# Substitutions in a minibinder against a Pedobacter winged helix-turn-helix regulator

The binder covered a largely helical surface on a winged helix-turn-helix transcriptional regulator from Pedobacter, where nonpolar side chains lay among charged and polar ones. The target sequence may represent one domain of the protein. All structures and binding outcomes described here came from computation, and none was measured.

Target sequence: MEKTRNTQCIKELMNLRDSFDALNGKWKLPVLQYLFNRQDELNGFRKIAQGIEGISDKMLAKELRELEENNLIQKLCCEVSHSSIRYQISEHGKTTIPLIRTLVEWGRMHREVATNIIKKPS

Starting binder, 74 residues: SKDERRFKRFLARLQKALRDYKRILRDNPNLSEFARESAEAMVVLIEFMIDKVTRWLAEAERRRRAEEGEERRS

In silico complex, binder last:
């Protein structure tokens, strides 16, 4: 019984590691959010690179490849050459958005409890 | 054990990533809303993961010491 519970804990930690590897990257979450907010647009590489302040072309290419490998985004091949390649957030990628939003909201409330409740009356 | 070494390595990667995200937030006050929020979310997520891994490693250490203590009494 302890051995079985320890095995389940190991599996849980391995799942956390896989989740970290899928989402960890300076720009992965900004790219996901950019595409989530622009699902009705044609998002080519140049447009994404210009829309995310501070990302280099090399880094964006890396992040897009890794996101696609983890099925968080989809590369859409058009009838024309590579200049027509576009990206969209996948259904699986969309599942990360509520999670991230919830974590950000909780983190904001947590910091306000720790830092602002003592100092600000309202 | 092999799992202990694996998760100690993962813990080290988490701690490095935490420092990196905090540095990004500190050094780039003009980040876009998207970039700031995503880095903040990653900090919260990484801190949660550090807690989970640290707890497991502490339990694994206690289990190993208990086994070693029983063997010494024999």

Binder helix 1 ran along the target from I10 past F20 to the loop containing K26. Helix 2 reached target residues including L16, L29, Q33, L103 and W106. Each trial made one substitution in the parent sequence, the best binder up to that point, and was compared with it.

## 1. E40P

E40P, in binder helix 2, was predicted to be damaging. The glutamate had formed a salt bridge with target R111, and the variant could not be placed reliably on the target. Proline lacks both the charge and the backbone NH that sustains a helix, so either loss may have contributed. The parent sequence was kept.

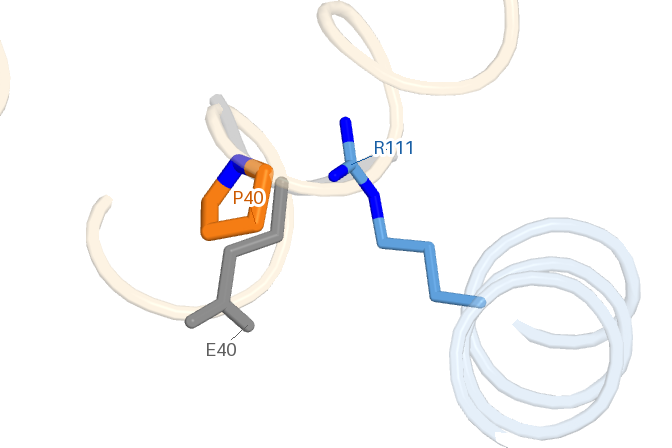
E40P near target R111, with the old side chain in gray, the new one in orange and target residues in blue. Dashes in these pictures mark polar contacts in a single prediction; the text follows the consensus of the predictions, so the two can differ.

## 2. I24E

With I24E in binder helix 1, the modelled interaction got stronger. Isoleucine had rested against K26 in the target loop, and glutamate kept that contact while adding a salt bridge. The likely benefit was that glutamate could meet both the lysine's hydrocarbon stem and its charged tip. This variant became the parent sequence.

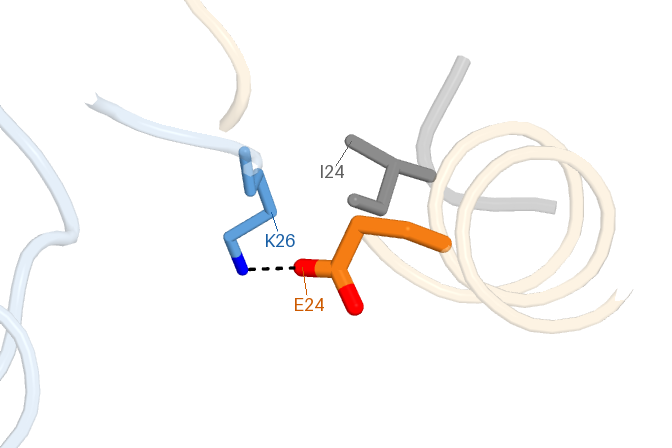
I24E beside target K26.

## 3. K52A

K52A, in binder helix 2, was expected to reduce affinity. The lysine had lain against target L16, whereas alanine only grazed L13 and L16. Binder E40 gained a contact with target R111, but this did not compensate. The lysine's long stem had probably provided nonpolar cover that a methyl group could not. The substitution was dropped.

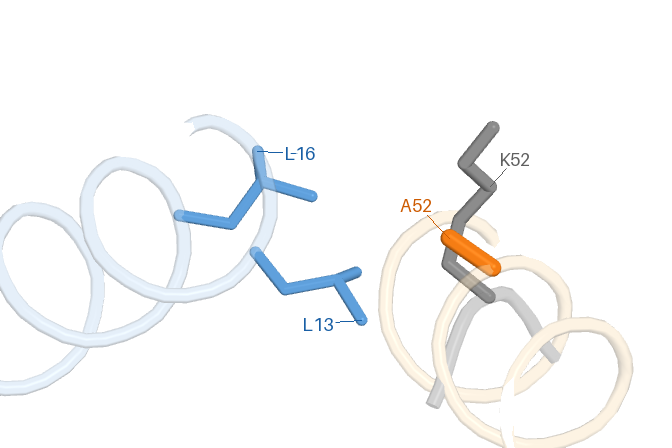
K52A with target L13 and L16.

## 4. A17L

The modelled interaction became much weaker with A17L in binder helix 1. Alanine had sat against target F20, and the leucine variant yielded no dependable binding arrangement. Although leucine generally suits an aromatic neighbor, the space here was probably too tight for it. A17 was retained.

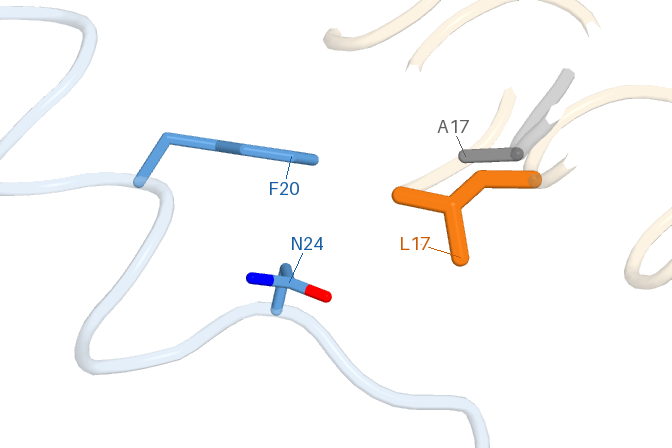
A17L next to target F20 and N24.

## 5. F10K

F10K, also in helix 1, was predicted to be severely damaging and was discarded. The binder's phenylalanine had contacted target R17 and F20; with lysine, the position of the binder became uncertain. Exchanging a broad nonpolar ring for a positive charge near an arginine plausibly cost surface contact and introduced repulsion.

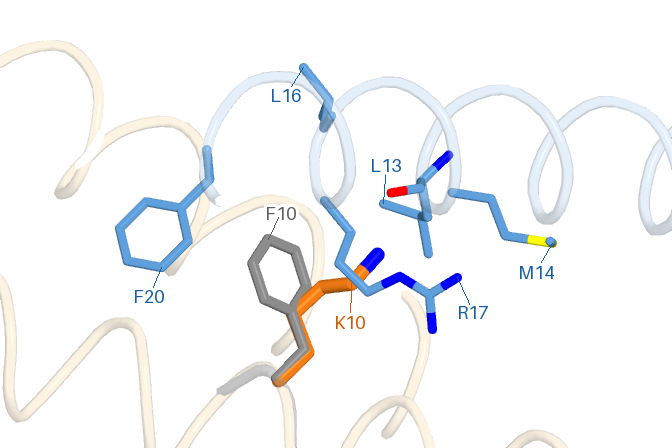
F10K, laid onto the earlier design's pose, with target L13, M14, L16, R17 and F20.

## 6. R6Q

R6Q, in binder helix 1, was predicted to be tolerated, with no clear gain. The arginine had touched target R17, bringing like charges together. Glutamine made a hydrogen bond to R17 instead, and binder R13 no longer lay close to that charge. These seemingly favorable changes did not account for the neutral outcome. The parent sequence kept R6.

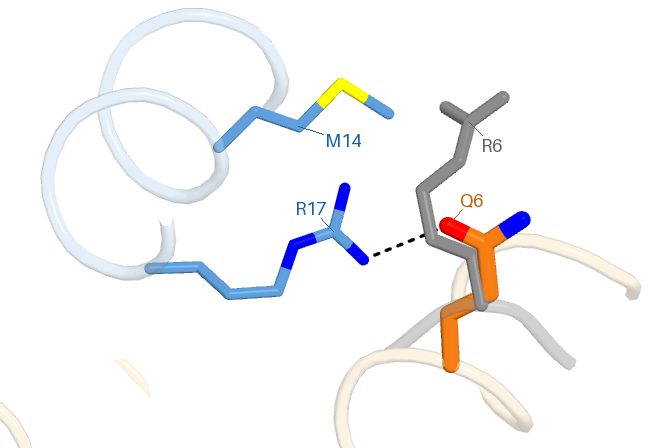
R6Q with target M14 and R17.

## 7. R6E

Placing an acid at the same position, R6E, weakened the modelled interaction. Where arginine had leaned on target R17, glutamate only brushed M14 and R17 and formed no salt bridge. Binder R63 also lost its hydrogen bond to target N6. Since arginine and glutamine both engaged R17, maintaining contact may have mattered more than complementary charge. The variant was set aside.

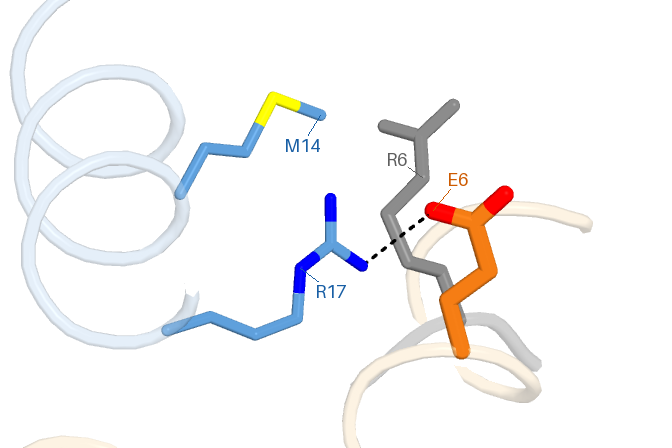
R6E near target M14 and R17.

## 8. F7L

A reduction in affinity was expected for F7L in binder helix 1. Leucine touched the same target residues as phenylalanine: I10, L13 and M14. Elsewhere, binder K52 lost contact with target L16, and binder R63 lost its hydrogen bond to target N6. The smaller side chain may have filled the nonpolar patch less fully and subtly shifted the binder. F7 remained.

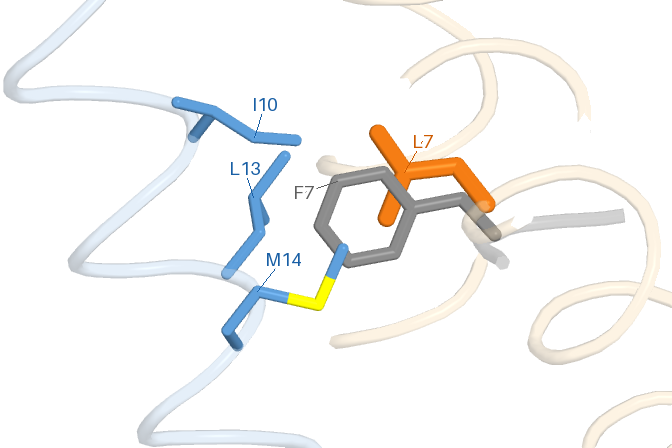
F7L against target I10, L13 and M14.

## 9. F7R

F7R made the modelled interaction far weaker and was not carried forward. The binder's ring had covered target I10, L13 and M14, and no credible complex emerged with arginine in its place. This nonpolar patch probably offered little compensation for removing a charged group from water.

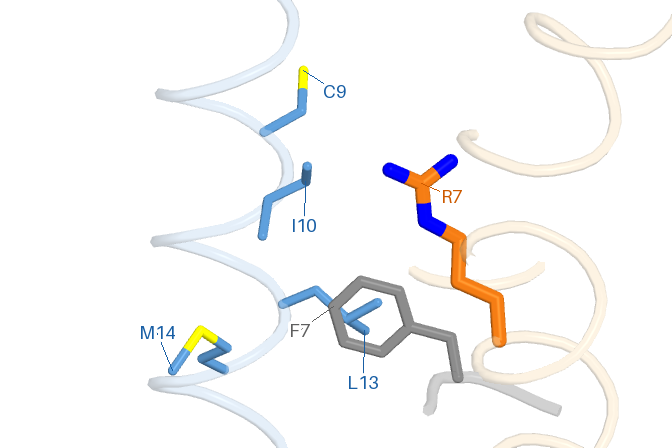
F7R with target C9, I10, L13 and M14.

## 10. F34L

F34L, in binder helix 2, was expected to enhance affinity greatly. Phenylalanine had contacted target L29, Q33 and I100, while leucine settled against P30 and Q33. Binder R13 also ceased to lie near the like charge of target R17. The smaller side chain may have let the helix seat more comfortably, although the contacts alone did not explain so large a gain. The variant, now carrying I24E and F34L, became the parent sequence.

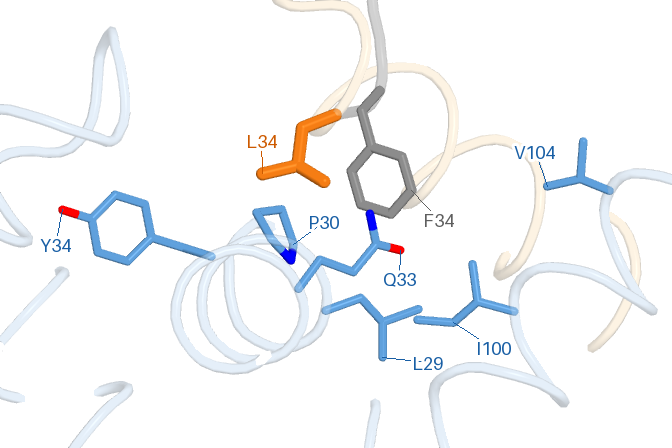
F34L among target L29, P30, Q33, Y34, I100 and V104.

## 11. R55A

Predicted affinity was essentially unchanged by R55A in binder helix 2. Neither arginine nor alanine made a lasting contact with the target, and both favor helices, which was consistent with a position contributing little to the interface. The parent sequence stood.

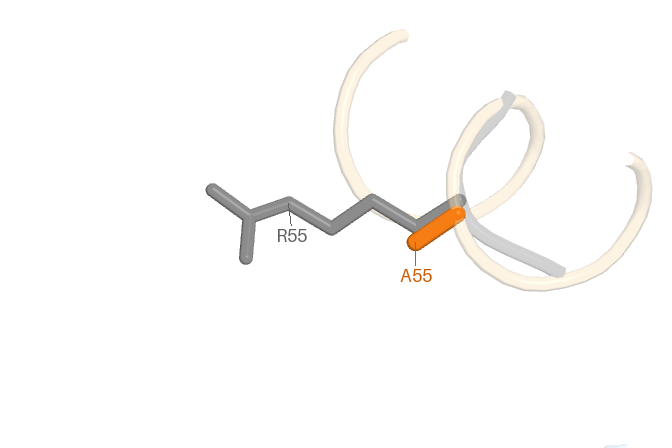
R55A, with no target residue close enough to be drawn.

## 12. V44Y

V44Y, in binder helix 2, was predicted to be highly damaging. Valine had fitted against target L103 and W106, but tyrosine retained only the W106 contact. A salt bridge gained between binder E40 and target R111 did not offset the change. The ring was probably too bulky to sit where the compact valine had, and V44 was kept.

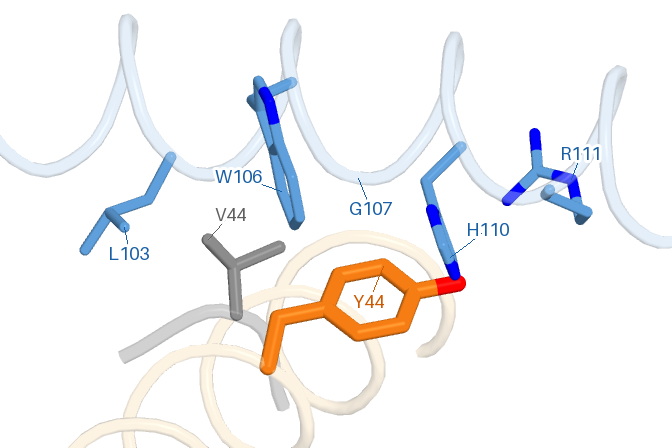
V44Y with target L103, W106, G107, H110 and R111.

## 13. F7E

The modelled interaction got weaker with F7E in binder helix 1. Glutamate kept the phenylalanine's contacts with target I10 and L13, lost M14 and formed a salt bridge with R17. Binder R6 also lost contact with target M14, and binder W56 lost its hydrogen bond to target N6. The charge pair may explain why glutamate fared less poorly than arginine here, but it apparently could not replace the ring's coverage. The substitution was rejected.

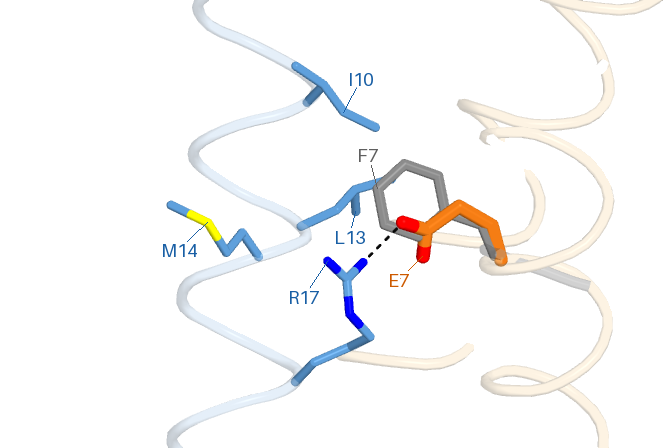
F7E with target I10, L13, M14 and R17.

## 14. K52F

In binder helix 2, K52F was predicted to be tolerated without improving affinity. Phenylalanine contacted target L16 as lysine had, while binder F48 moved from target L16 to W106. Together with the alanine result, this suggested that position 52 needed enough reach to cover L16, with no requirement for charge. The parent sequence retained lysine.

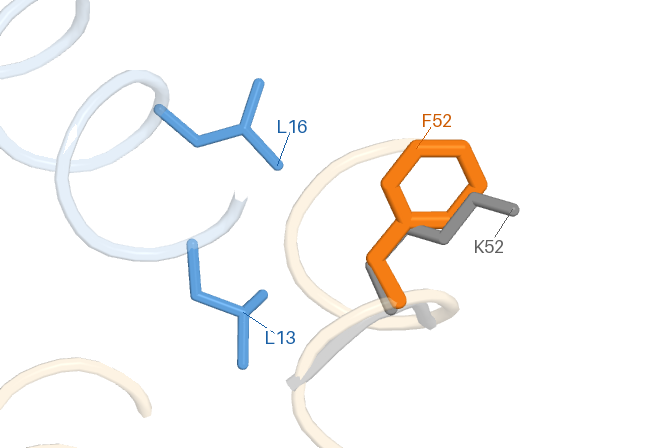
K52F beside target L13 and L16.

## 15. K22R

K22R, in binder helix 1, left the modelled interaction about as strong as before. The exchange preserved a positive charge, and neither side chain engaged the target consistently, so there was probably little to gain or lose. It was not adopted.

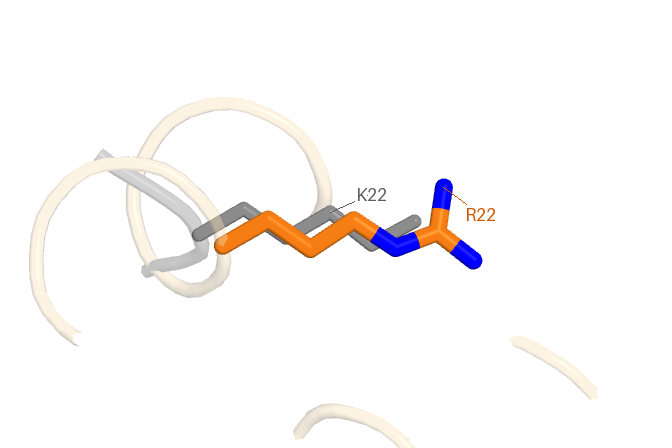
K22R, with no target residue near enough to be shown.

## 16. A17P

A17P, in binder helix 1, was expected to reduce affinity. Proline preserved alanine's contact with target F20, but the surrounding interface shifted. Binder R6, F10 and R13 lost contacts with target R17, L16 and F20, respectively, and R13 approached the like charge of R17. In helix 2, E37 gained a hydrogen bond to target Q33, and M42 reached target F20. Proline was probably compact enough to fit, unlike leucine, but distorted the helix. Alanine was kept.

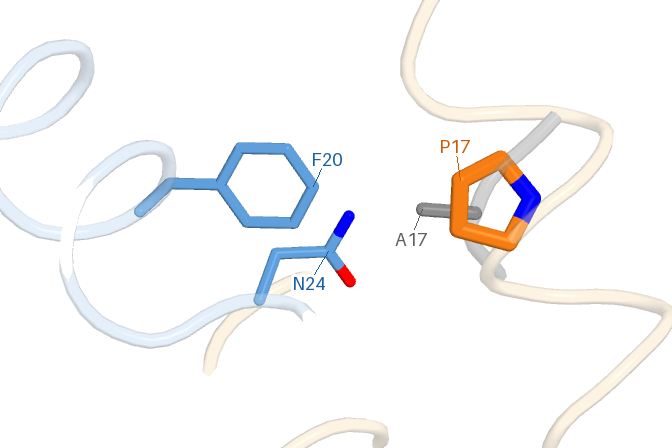
A17P next to target F20 and N24.

## The resulting design

The best design combined I24E and F34L. Its modelled interaction was much stronger than that of the starting binder, and its interface was predicted with confidence.

Final binder: SKDERRFKRFLARLQKALRDYKRELRDNPNLSELARESAEAMVVLIEFMIDKVTRWLAEAERRRRAEEGEERRS

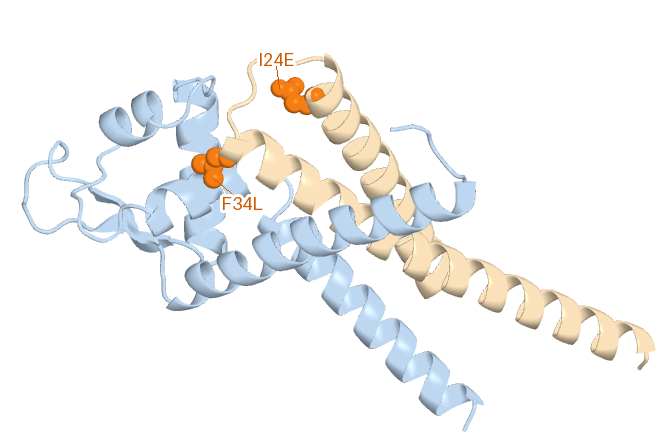
The whole final complex, with the target in pale blue, the binder in pale orange and the side chains that differ from the start as orange spheres.

## What the predictions favored

Along binder helix 1, the predictions favored phenylalanine at position 7, over target I10, L13 and M14, and at position 10, against target L16, R17 and F20. Position 17 was best served by a small, helix-compatible alanine facing target F20. Glutamate at position 24 complemented target K26, while position 6 accepted arginine or glutamine beside target R17.

Along helix 2, they favored leucine over phenylalanine at position 34, by target P30 and Q33, and a compact valine at position 44, against target L103 and W106. Position 52 called for a side chain long enough to reach target L16. Binder L14, M42, L45, I46, M49 and W56 supplied further nonpolar contact, and Y21 hydrogen-bonded to the target loop, but these positions were not varied.

The predictions argued against charges at binder positions 7 and 10, an acid at 6, added bulk at 17 and 44, shortened side chains at 7 and 52, and proline in either helix. A new salt bridge was favored where it preserved the existing fit, but not where it came at the expense of nonpolar coverage.